# Nanobody mutations against a pentapeptide repeat protein

The target is a pentapeptide repeat-containing protein from Cyanophyceae: MTAEELLKRYAAGERDFSGVDLEGVDLSGADLSGANLSRANLLAADLSGANLSRVNFTYAKLSLAKFIGATLEDANVAETSVVGTSFENANLRGVSGSFGHAHGCFFHNTIGRSGEIFVGPDSIEG

The starting nanobody, numbered sequentially along its chain: QVQLVESGGGPVEAGGSLRLSCAASGRTSSLKNMAWFRQAPGKEREFLSVLNLKSGMRSIADSVKGRFTMSRDPAKITVYLQMNGLKPEDTAVYYCAANSREDILDLVDPEEYDDWGQGTQVTVSS

Predicted complex (target, then binder):
């Protein structure tokens, strides 16, 4: 599915995009609040600056995606794959669930689930 | 088994500073994170800050940001809490905690910590 197609359907009131393939798409700045993106493939997608409040990301592939400056308030991130994913300047307040696989993520000035502030260094490699 | 020993607590006047230390010993090779909590009389344990021992990545509670700073000694498994601008409401027992968790979203919850120190009392007089 293209970003243009997704946004057209969202504007028409559609909210269920579970399991869609959005690998590498540019959704920067998009308003997808309240969408169901459970099990979606967002590998390497650009969601920077997007409004993703209350989005259901359960079981989504978020590896290599960019959420730079995005708002994920009250989103559900349970069982997501977040290898190499950037959350710099993102707002994760109120997120539910835990990342299923987290490795090599970027956190810099990120607001955490309880409002705690992530500070550098932002490498999590072991 | 891991042993955590806090030190550096004591009485201090309002507006003053203290530096707490927590040294880890024993079977420390599996430790991933060390954290500071506090517990005032009749209150639940409150998250203050956590530091990932490999990356140095930290988060800090918004309520103490700007006054408290967590740091580490890279030569040994020791973390510090620098507390500036102390207020009577900072009076509490301060605890060091440690775990081997990979997930960074749940590190605010005391139940995510496997090892705890005995605590060190900080008393801030008006």

Every structure and binding effect here is computed rather than observed.

## Around the target's E116 and F118

We begin with G56L, S59L and V108S, and computed binding goes down. In CDR2, L56 only grazes the target, as glycine did, and L59 keeps serine's contacts with target E116 and F118. In CDR3, S108 trades packing against target S114 and E116 for a hydrogen bond to E116. Some packing appears elsewhere, so the contacts don't readily explain the loss.

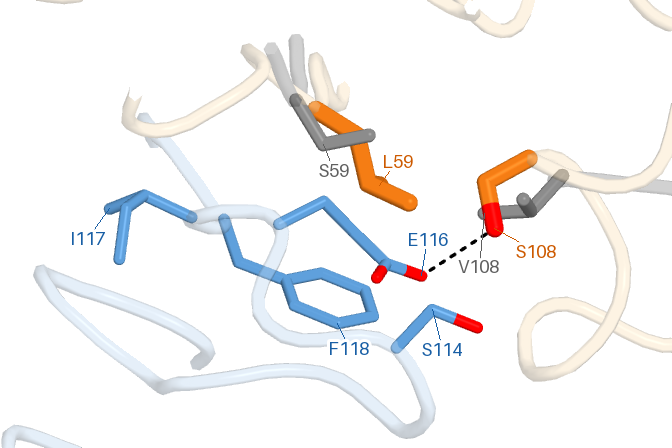
S59L and V108S near target S114, E116 and F118, with old side chains gray, new ones orange and target residues blue. Only one of the repeated predictions is pictured each time, with dashes for its possible hydrogen bonds; the text counts only contacts that most of the models share.

Next, S55T with S59D is predicted to bind far more weakly. The candidate has no reliable docked structure. Binder S55 hardly reaches the target, but S59 lies against target E116, where an aspartate might be repelled.

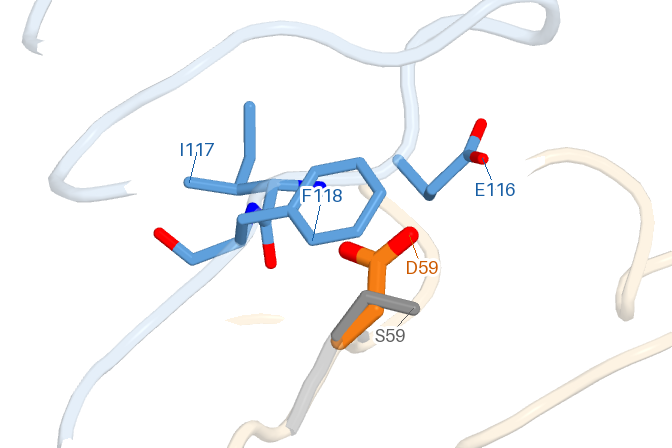
S59D, laid onto the baseline's pose, beside target E116, I117 and F118.

## CDR3 and its neighbors

For L105R, the predicted effect is strongly negative. The binder's leucine rests on target F99, and with arginine no dependable pose emerges. A charged group probably suits this hydrophobic spot poorly.

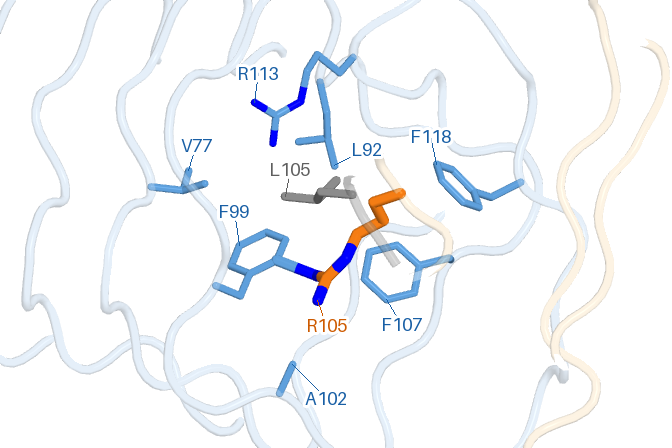
L105R among target V77, F99, F107 and R113.

With S29F and V108A, computed binding stays about level. Position 29, in CDR1, makes no lasting contact either way. Alanine at 108 nearly lets go of target S114 and E116, while binder L105 picks up target V95. Valine's packing may be worth little, and we keep the starting design as the baseline.

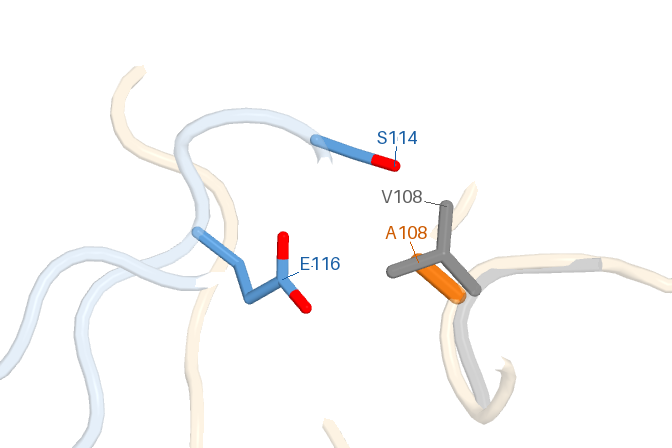
V108A beside target S114 and E116.

Combining R58T, D103L and I104M is computed to be highly unfavorable. The complex no longer settles convincingly. In the baseline, R58 packs and pairs backbones with target V119, D103 hydrogen-bonds to target S98, and I104 touches target F107. Leucine cannot supply aspartate's side-chain bond, but any of the three mutations could be responsible.

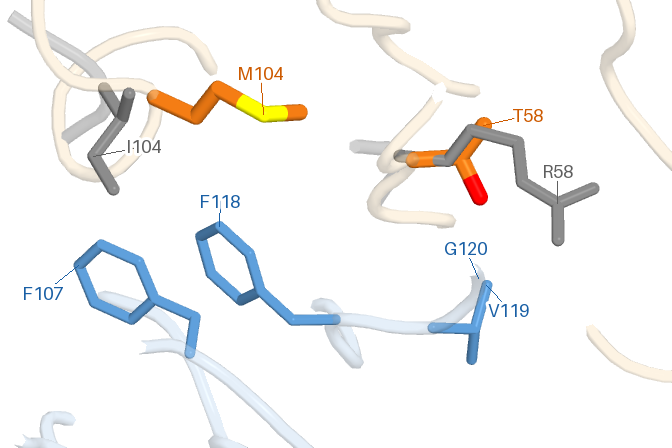
R58T and I104M near target F107, F118 and V119.

## CDR2 along the target's strand

Now take G56K, M57L and S59I: the modelled interaction gets stronger. K56 packs against target P121, which glycine only brushed. L57 keeps methionine's contacts with target F107 and F118, and I59 keeps serine's with E116 and F118, though binder V108 loses target S114. More hydrocarbon against proline and phenylalanine plausibly helps, but we can't assign the credit. All three mutations enter the baseline.

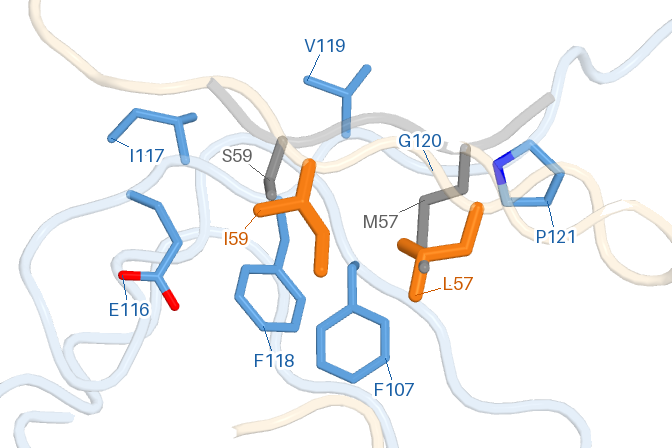
M57L and S59I against target F107, E116 and F118.

On that baseline, I59F sends computed binding sharply down. Isoleucine fits against target E116 and F118, whereas phenylalanine yields no trustworthy pose. The rigid ring may be too large for the space.

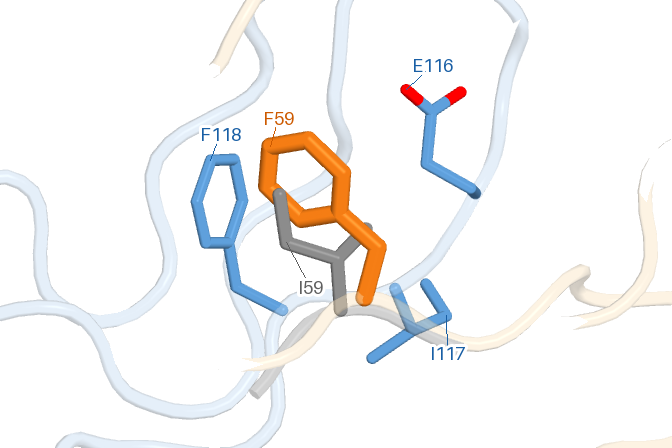
I59F beside target E116, I117 and F118.

The candidate carrying K56Q, I59T and L105I is predicted to bind much more weakly. Its placement is uncertain. The three original residues pack against target P121, F118 and F99, respectively. Added polarity at 56 or 59, or altered branching at 105, could each spoil the fit.

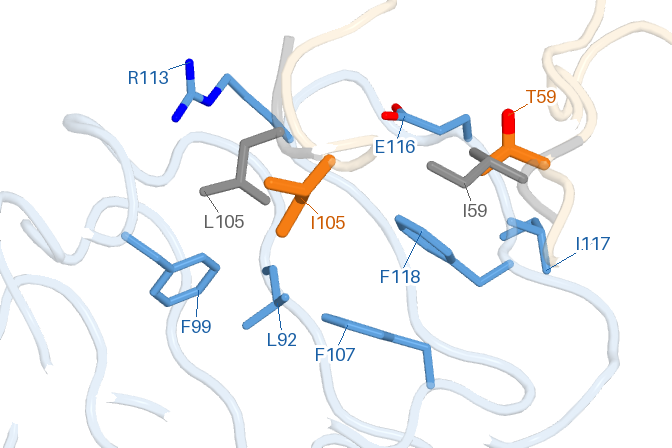
L105I and I59T near target F99, F107, E116 and F118.

When we try L57K alone, the predicted effect is heavily negative. No credible complex forms. The binder's leucine covers target F107 and F118, and burying a charge against those rings is probably costly.

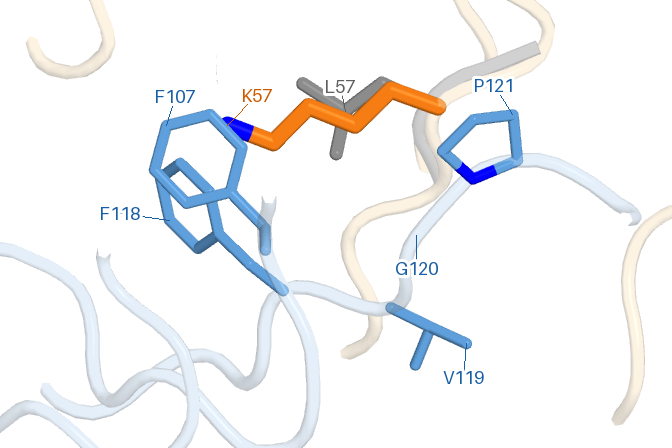
L57K, overlaid on the baseline's pose, near target F107 and F118.

L57W with I59V makes the modelled interaction much weaker. Tryptophan touches target F118 and G120 but gives up F107, and binder K56 loses target P121. V59 retains isoleucine's partners. This suggests that the bulky ring displaces the loop, although the smaller valine may contribute too.

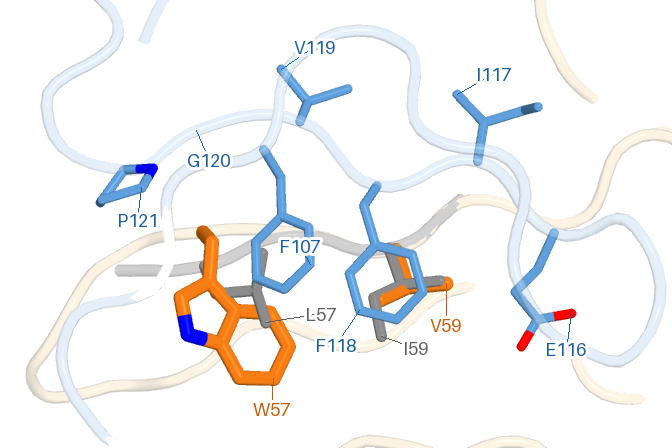
L57W and I59V along target F107, E116, F118, G120 and P121.

## The aromatic patch and R113

I104S is computed to be very unfavorable. In the baseline, this CDR3 isoleucine touches three target phenylalanines: F99, F107 and F118. Serine leaves the pose unresolved, probably because it is too small and polar to cover them.

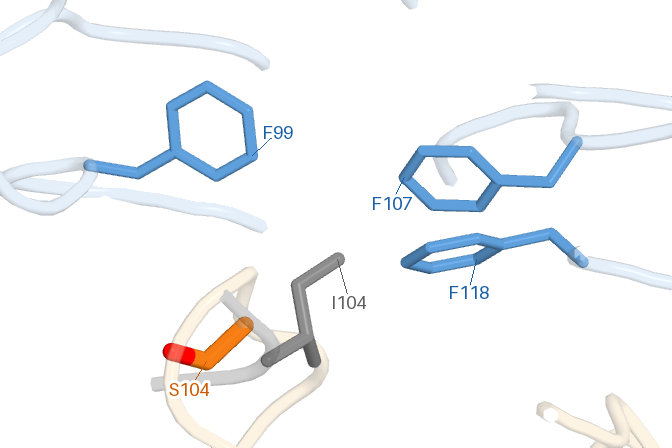
I104S facing target F99, F107 and F118.

For I59T with D106E, computed binding goes down steeply. Yet T59 keeps target E116 and F118 and adds I117, E106 preserves the salt bridge to target R113, and more packing appears elsewhere. The contacts don't explain this result. Threonine's polarity or glutamate's extra length could be at fault.

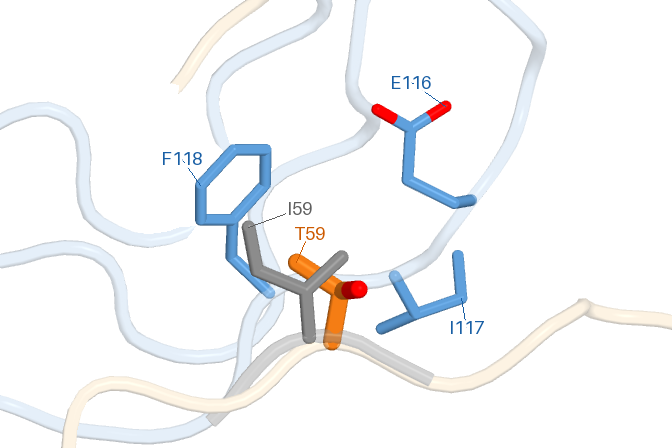
I59T beside target E116, I117 and F118.

L105D is predicted to bind far more weakly. Aspartate leaves target F99, instead hydrogen-bonding to target S98 and forming a salt bridge with R113. Meanwhile, binder D103 loses its hold on S98. Since arginine also fares badly here, nonpolar packing against F99 seems to matter more than either charge.

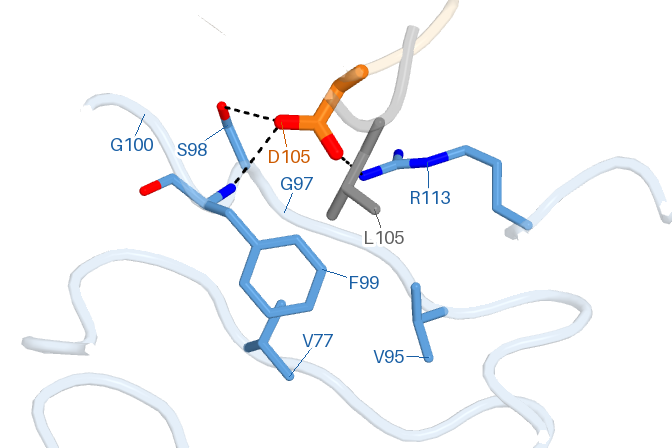
L105D near target S98, F99 and R113.

With V108Y, the predicted effect is positive. Valine touches only target E116 in this baseline, while tyrosine spans R113, S114 and E116. Binder D103 loses some packing against target S98. The broad ring likely covers surface that valine, alanine and serine cannot, and Y108 joins the baseline.

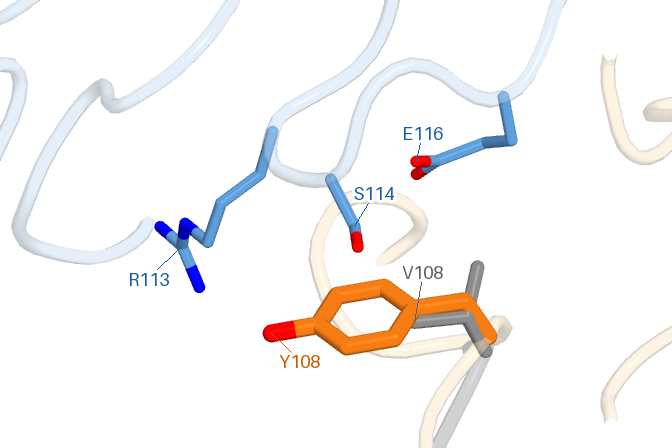
V108Y against target R113, S114 and E116.

## CDR2 and the target's C-terminal tail

S55E with K56L is predicted to bind more tightly. Where serine only skimmed the tail, E55 packs against target H103 and hydrogen-bonds to it and to the backbone of G104. L56 keeps target P121, adds I124 and makes a backbone hydrogen bond with D122.

Elsewhere, binder R58 gains a salt bridge to target D122, L51 meets target I124, and R19 bonds to the backbone of target G126. Binder L57 and R58 lose contacts with target G120. The tail appears to settle against the nanobody, though neither mutation is tested alone, and L56 also belongs to our first, weaker candidate. Both are carried forward.

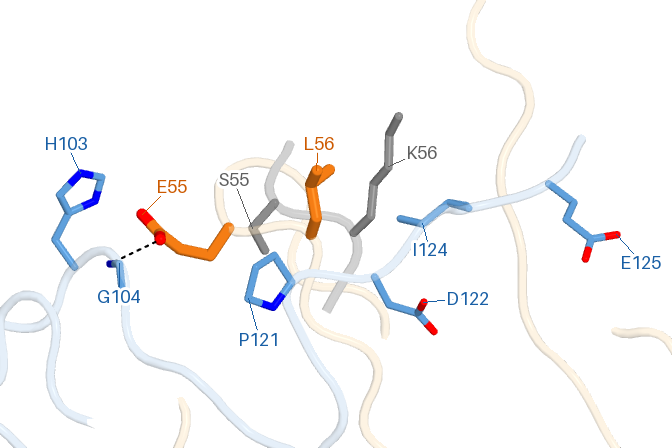
K56L and S55E near target H103, G104, P121, D122 and I124.

## What this target wants

The best design overall carries S55E, G56L, M57L, S59I and V108Y. Its modelled interface is confident, and it is predicted to bind far more tightly than the start: QVQLVESGGGPVEAGGSLRLSCAASGRTSSLKNMAWFRQAPGKEREFLSVLNLKELLRIIADSVKGRFTMSRDPAKITVYLQMNGLKPEDTAVYYCAANSREDILDLYDPEEYDDWGQGTQVTVSS

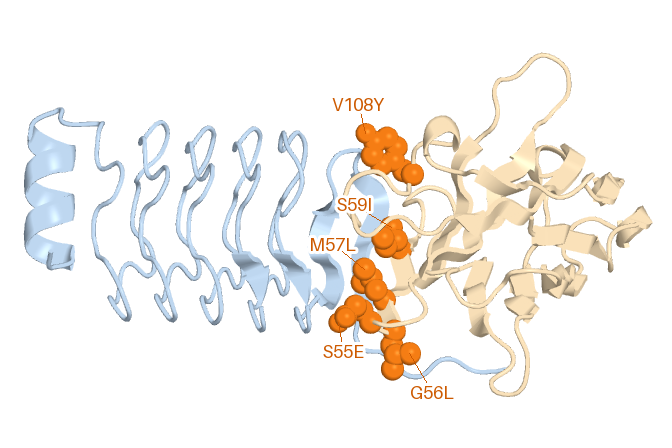
The whole final complex, target pale blue and binder pale orange, with side chains that differ from the start as orange spheres.

The predictions favor medium-sized aliphatic side chains over the target's F99, F107 and F118, supplied by binder L57, I59, I104 and L105. Beside them, binder R58 and I60 pair backbones with target V119 and I117, and D103 and D106 provide polar links to target S98 and R113.

At the edges, the predictions favor a broad aromatic residue at binder 108, and glutamate at 55 together with leucine at 56, reaching target H103 and the tail.

They argue against charge at binder 57 or 105, a small polar residue at 104, and phenylalanine at 59. Tryptophan at 57 and aspartate or threonine at 59 also look risky, though these appear only in combinations. On this target, a new salt bridge is not expected to repay lost hydrophobic packing against F99.